Scientist: How does a nanobody grip a surface where greasy side chains lie right beside charged ones? Our target, a DUF5666 domain-containing protein from Verrucomicrobiota, offers hydrophobic strand residues bordered by loops carrying aspartates.

The target sequence: MNLIYGEIVEVEVEDGMRFGNVTVSGAMKKVSLDLVQDVKKGDKVLLCDGVAIAKSNDSQITNFGNHVLGDSR

The starting nanobody: QVQLVESGGGLVQAGGSLRLSCAASGSDKIFNTMGWYRQAPGKQREVVATSFSPDFNIYADSVKGRFTISRDNDKNTVDLQMNNLKPEDTADYYCRATELLPGWILIFYWGQGTQVTVSS

Predicted complex (target, then binder):
Amino acid sequence: MNLIYGEIVEVEVEDGMRFGNVTVSGAMKKVSLDLVQDVKKGDKVLLCDGVAIAKSNDSQITNFGNHVLGDSR
Amino acid sequence: QVQLVESGGGLVQAGGSLRLSCAASGSDKIFNTMGWYRQAPGKQREVVATSFSPDFNIYADSVKGRFTISRDNDKNTVDLQMNNLKPEDTADYYCRATELLPGWILIFYWGQGTQVTVSS
């Protein structure tokens, strides 16, 4: 599992599915945007294996960890 | 060549259960993700669940607590157990797998789909 941040450069639709061209360490990568909503150019996203799983927001990242573990702490 | 084949769709009454299965053939590789998408008539295709590993799965809010994705890397399959089905779950269900190559090159594979109809 490879977790990394990227910045949205462009959002595209291919075959009815949303994809993003994102900058990761200066390189352009095509990623799936299906798990996140309302992303646009300039947004930062957390990527797992080429799929965006969260927008850059400390509250969302913290809540994601809590939800996965089922523990408020 | 990689082929994804879905099975298990059908007609079920609201409150019922179905189990979808997707088998990948033509490759011995373990995919980075395997998951399920659905498309209802007149709507856009949406994610249902994505498995990043047997222990890390993400679900759409509309199915949390009712659907369970499970992945078997030995059989190269991904299943979707659907419980407490509702009429709004009616859709064509598609299996998807991804492969992330060096250089962050993401390759997508899609199945042909299997129809699920939930009657009230």

Colleague: It has to cover the nonpolar surface while leaving those charges a partner or access to water. All structures and binding effects here are computed estimates, with no experimental test behind them. Numbering runs sequentially along each chain, without an antibody scheme.

Scientist: Each step is compared with the current lead, initially the starting nanobody. What does G103E do in CDR3?

Colleague: It is computed to be neutral and is not kept. Like the glycine, the glutamate only grazes target K29, forming no salt bridge. Binder L106 and F108 also lose some packing.

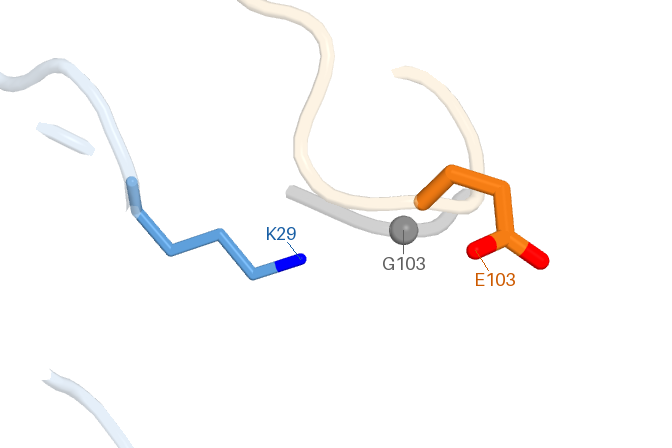
G103E near target K29, with the old side chain gray, the new one orange and target residues blue. In every panel, a dashed line is a polar contact in that particular model; the text goes by what most predictions agree on, which may be fewer bonds.

Scientist: And F108Y, further along that loop?

Colleague: Again the computed effect is neutral, so F108 stays. Tyrosine still rests against target F19 but loses target S32, and binder L106 loses contacts too. The added hydroxyl finds no hydrogen bond with the target.

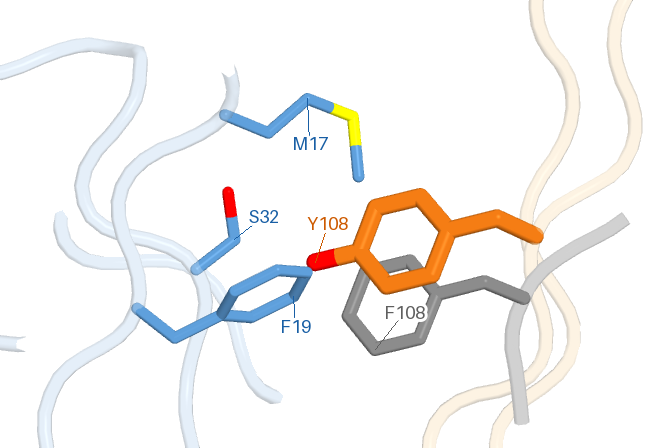
F108Y with target M17, F19 and S32.

Scientist: What about L106Y, also in CDR3?

Colleague: That is computed to be unfavorable. Leucine lies against target V31 and G50, whereas tyrosine trades V31 for D49 and hydrogen-bonds to the G50 backbone. Meanwhile binder L100 loses target D49, and binder W104 loses target L47. The rigid ring may disturb its neighbors more than the bond repays.

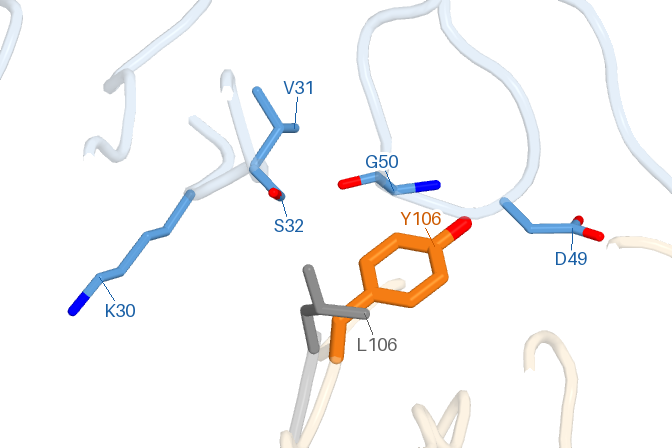
L106Y with target K30, V31, S32, D49 and G50.

Scientist: And L106M at the same position?

Colleague: This edit is computed to be favorable, and it enters the current lead. The pose shifts, with methionine keeping target G50 but leaving V31, and binder F108 leaving target S32. Those losses don't explain the gain, though a flexible, unbranched chain may let the loop settle more comfortably.

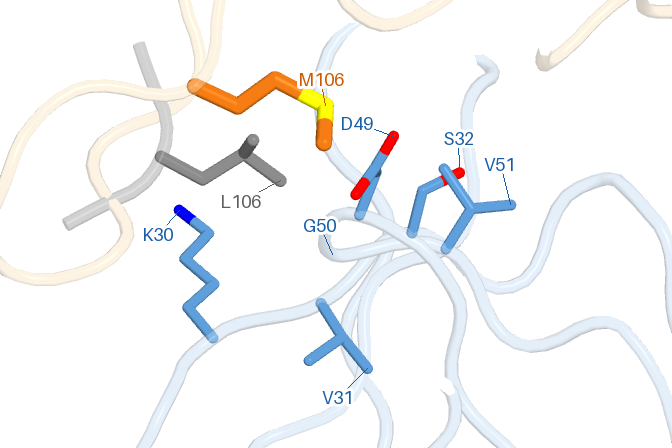
L106M with target K30, V31, S32, D49, G50 and V51.

Scientist: What happens with T33R/N57P, in CDR1 and CDR2?

Colleague: The pair is computed to be strongly unfavorable. Threonine only brushes target V51, while arginine leans on it and forms a salt bridge with target D34. Binder position 57 has no stable contact either way. The pose moves, contacts around target D49 rearrange, and binder M106 loses target G50. The salt bridge doesn't rescue the pair, and this step cannot apportion blame.

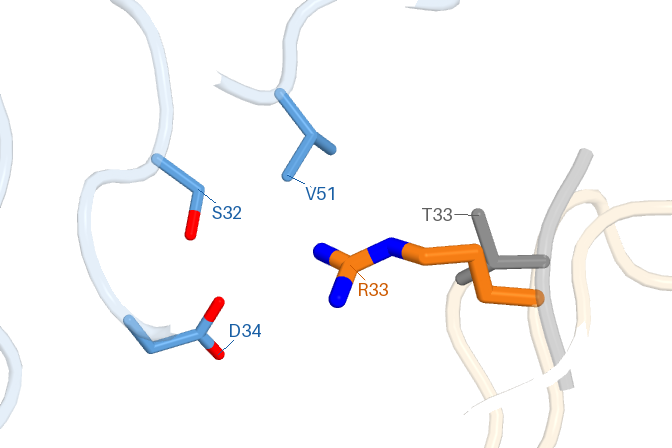
T33R with target S32, D34 and V51.

Scientist: How does D55P fare in CDR2?

Colleague: It is computed to be unfavorable. Neither residue holds a contact with the target. Binder N32 gains a hydrogen bond to target D49, but binder I58 comes off target L35. Proline restricts the backbone, so it may distort the loop.

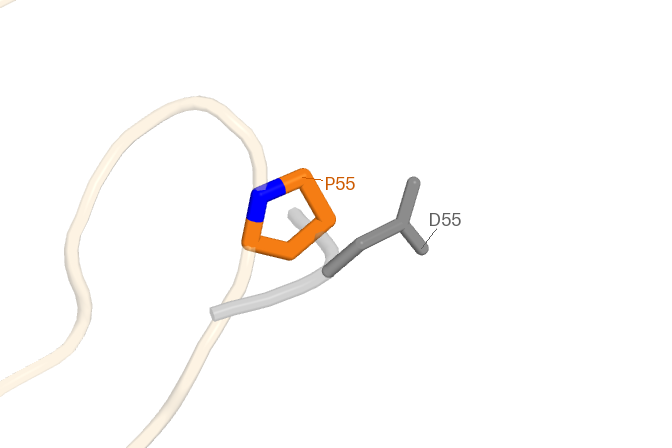
D55P, with no target residue near enough to draw.

Scientist: Back in CDR3, what about L100R?

Colleague: The computed effect is strongly unfavorable. Both side chains lie against target D49, yet arginine forms no salt bridge with it. The contacts leave the penalty unexplained. One possibility is that the charge loses water without gaining a well-placed partner.

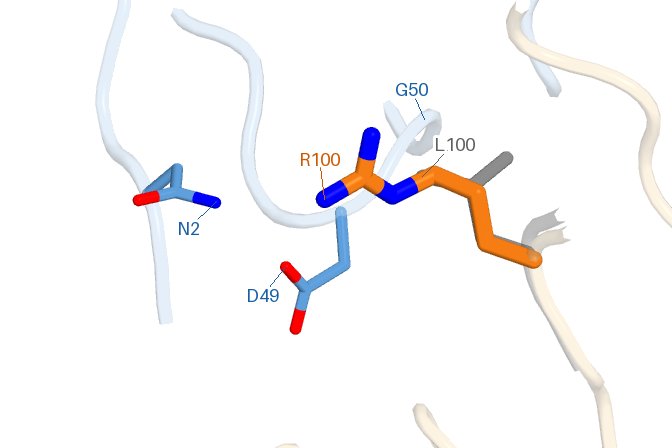
L100R with target N2, D49 and G50.

Scientist: And I58V in CDR2?

Colleague: It is computed to make little difference, and isoleucine stays. Valine, one carbon smaller, keeps target L35 but no longer reaches I53. That contact seems dispensable when a similar branched residue remains.

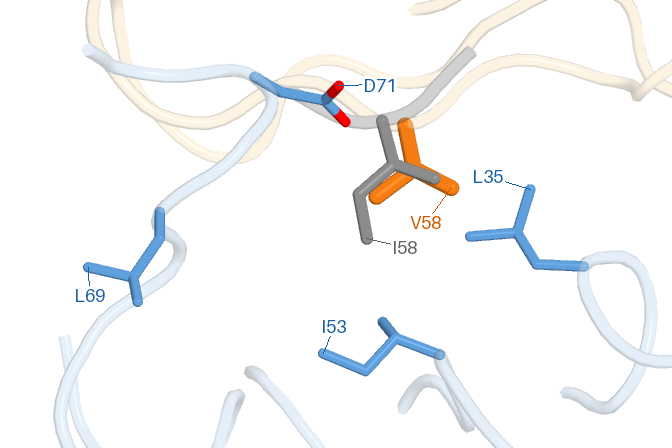
I58V with target L35, I53, L69 and D71.

Scientist: Next door, what does N57S do?

Colleague: That one is computed to be unfavorable. Neither asparagine nor serine engages the target consistently, but binder I58 loses target L35. Asparagine may help shape CDR2 for its neighbors.

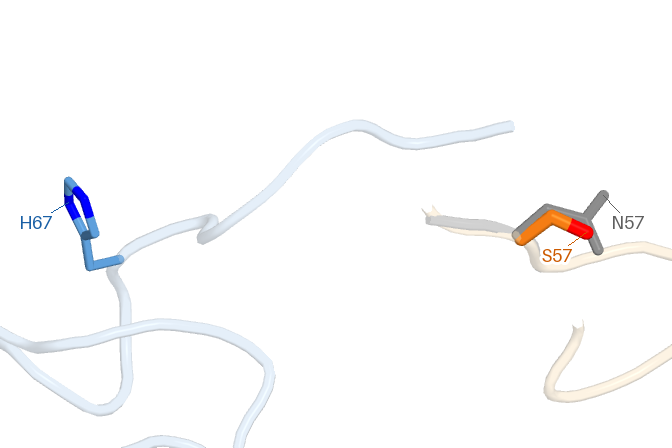
N57S with target H67.

Scientist: What about F52R/F108L, spanning CDR2 and CDR3?

Colleague: Together they are computed to be strongly unfavorable. In the current lead, F52 nestles among target L35, C48, V51 and I53, while F108 meets target F19. The variant cannot be placed reliably on the target, so its contacts are unknown. A charge in that hydrophobic patch is a plausible cause, but neither edit is isolated.

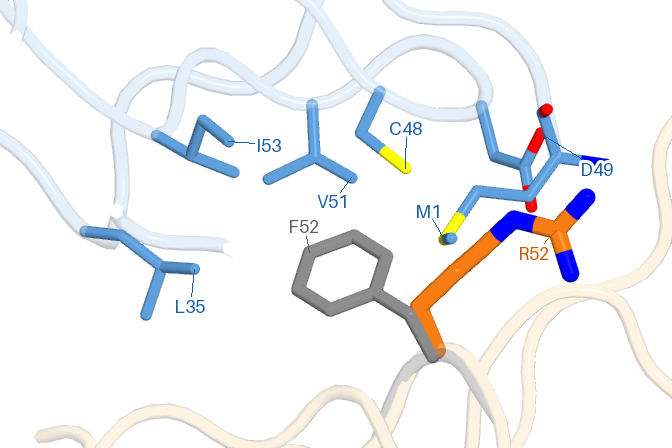
F52R, overlaid on the earlier design's pose, with target M1, L35, C48, D49, V51 and I53.

Scientist: And T33R alone?

Colleague: By itself it is computed to be strongly unfavorable, so the penalty needs no proline at 57. Arginine presses against target V51, now without a salt bridge. Binder M106 gains target V31, but binder N32, T50 and F56 lose target D49, L35 and I53, respectively. The long charged chain may unsettle the surrounding packing.

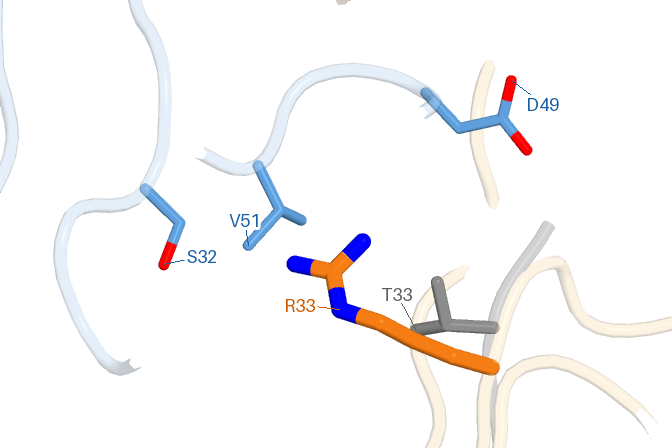
T33R with target S32, D49 and V51.

Scientist: How about D55E/F56W, side by side in CDR2?

Colleague: This combination is computed to be strongly unfavorable. Position 55 still makes no lasting contact. Tryptophan keeps phenylalanine's contacts with target M1, C48 and I53, and adds L3 and F64. Wider coverage doesn't account for the result, and either edit could be responsible.

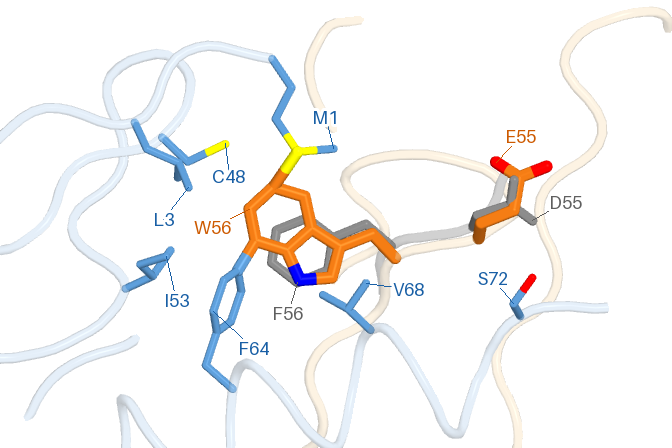
D55E/F56W with target M1, L3, C48, I53, F64, V68 and S72.

Scientist: What does T33M do in CDR1?

Colleague: It is computed to be unfavorable, though less so than arginine. Methionine makes fuller contact with target V51 than threonine does, but binder N32 loses target D49, and binder M106 slides from target G50 to F19 and S32. Long, flexible chains here seem to displace their neighbors even without a charge.

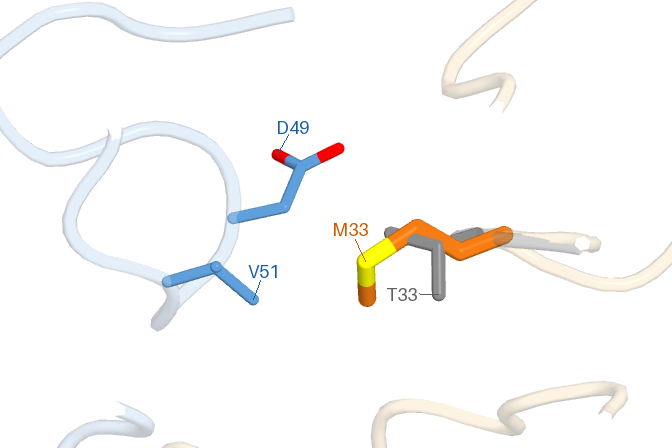
T33M with target D49 and V51.

Scientist: And T50I in CDR2?

Colleague: It is computed to be favorable and joins L106M in the current lead. Both residues touch target L35, and binder V47 now also reaches target D34. Isoleucine keeps threonine's branching but replaces the hydroxyl with hydrocarbon, probably a better match for a leucine.

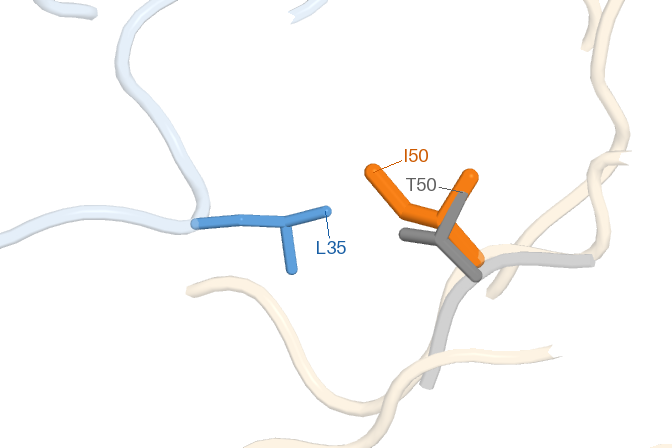
T50I with target L35.

Scientist: What about N57L in that loop?

Colleague: The edit is computed to be unfavorable. Leucine, like asparagine, finds no regular partner on the target, so contacts offer no explanation. With serine also costly, a role for asparagine in loop shape remains plausible.

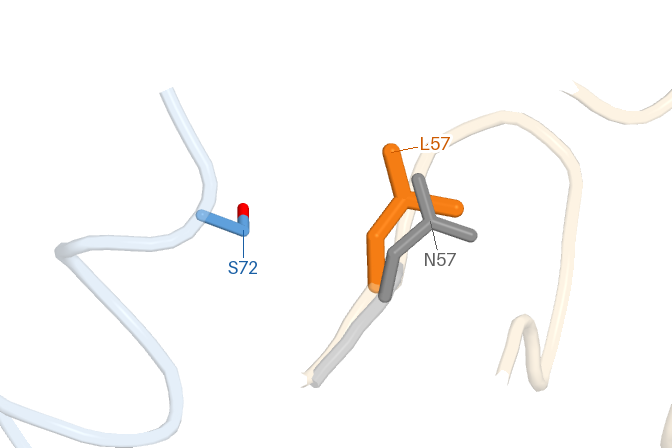
N57L with target S72.

Scientist: And G103S in CDR3?

Colleague: Its computed effect is neutral, and glycine stays. The faint contact with target K29 disappears, and binder W104 loses target V24 and G50. As with glutamate, this position seems to contribute little directly.

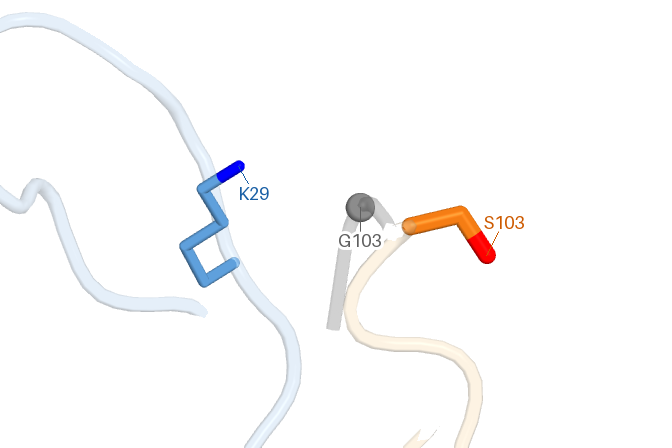
G103S with target K29.

Scientist: How does I58P fare in CDR2?

Colleague: It is computed to be strongly unfavorable. Proline keeps target L35 and loses I53, while binder W104 loses target V24. Valine gives up I53 at no clear cost, so the likelier problem is proline's constrained backbone and missing amide hydrogen.

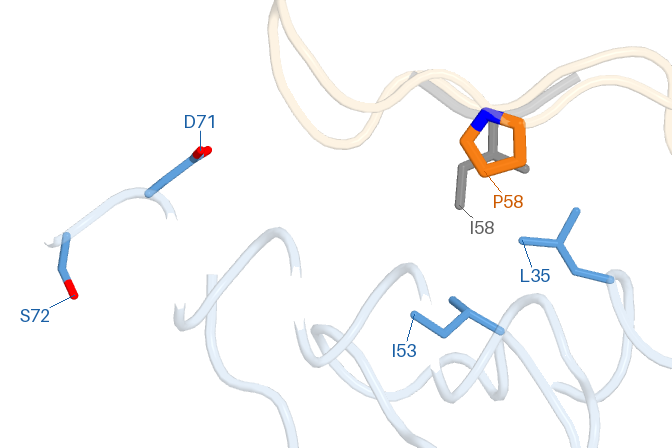
I58P with target L35, I53, D71 and S72.

Scientist: What happens with T33H/W104M, in CDR1 and CDR3?

Colleague: The pair is computed to be favorable, and both edits enter the current lead. Where threonine skims target V51, histidine sits against V51 and D49 and hydrogen-bonds to the D49 backbone. Methionine at 104 keeps target K29 but gives up tryptophan's contacts with I4, V24, V31, L47 and G50. Binder M106 gains target V31 and S32. A compact polar ring may fit where longer chains don't, and the slimmer 104 may make room for M106, but neither edit can be credited alone.

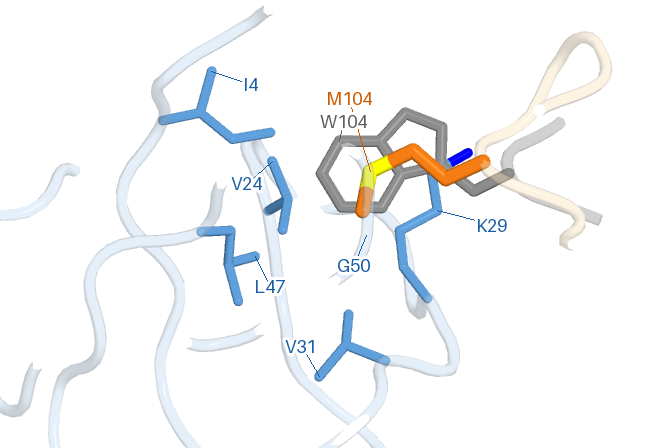
W104M with target I4, V24, K29, V31, L47 and G50.

Scientist: And R96T/F108R, both in CDR3?

Colleague: That is computed to be unfavorable. Threonine loses the salt bridge from binder R96 to target D34. The new arginine at 108 forms one instead, but abandons phenylalanine's contact with target F19. Moving the charge apparently fails to replace having both interactions, though the separate costs are unknown.

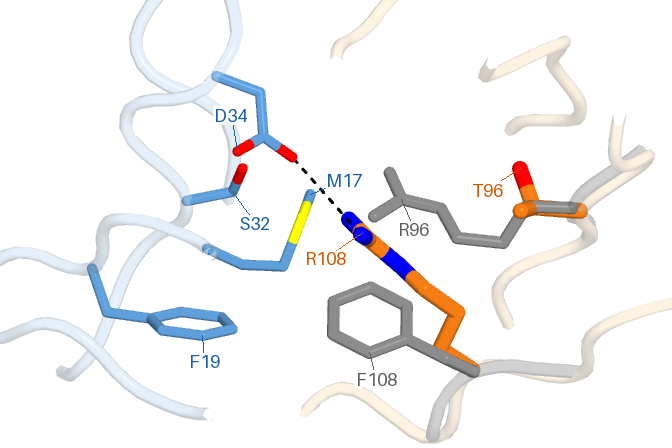
R96T/F108R with target M17, F19, S32 and D34.

Scientist: Which design comes out best overall?

Colleague: The one carrying T33H/T50I/W104M/L106M. It is computed to be much more favorable than the start, with a confidently predicted interface.

Its sequence: QVQLVESGGGLVQAGGSLRLSCAASGSDKIFNHMGWYRQAPGKQREVVAISFSPDFNIYADSVKGRFTISRDNDKNTVDLQMNNLKPEDTADYYCRATELLPGMIMIFYWGQGTQVTVSS

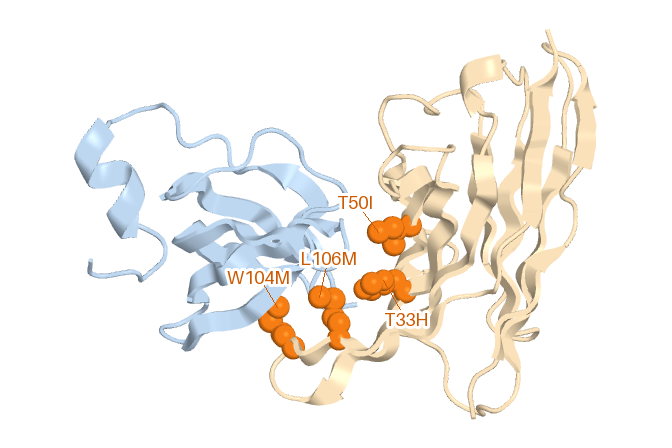
The whole final complex, with the target pale blue, the binder pale orange and side chains that differ from the start as orange spheres.

Scientist: So what does this target want from a binder?

Colleague: The predictions favor a hydrophobic CDR2 face, with binder I50, F52, F56 and isoleucine or valine at 58 covering the patch around target L35, C48, V51 and I53. Beside it, target D34 takes a salt bridge from binder R96 and a hydrogen bond from framework Y37. Binder Y37 and R45 also cover target M17.

Around target D49, they favor uncharged partners: binder N32, L100 and H33, the last reaching the backbone and supported only in combination with M104. In CDR3, they favor flexible methionine at 106 against target V31, S32 and G50, with an aromatic ring at 108 against target F19.

They disfavor arginine at binder 33 or 100, methionine at 33, tyrosine at 106, proline at 55 or 58, and serine or leucine in place of N57. A new salt bridge or broader contact appears worthwhile only if the surrounding fit survives.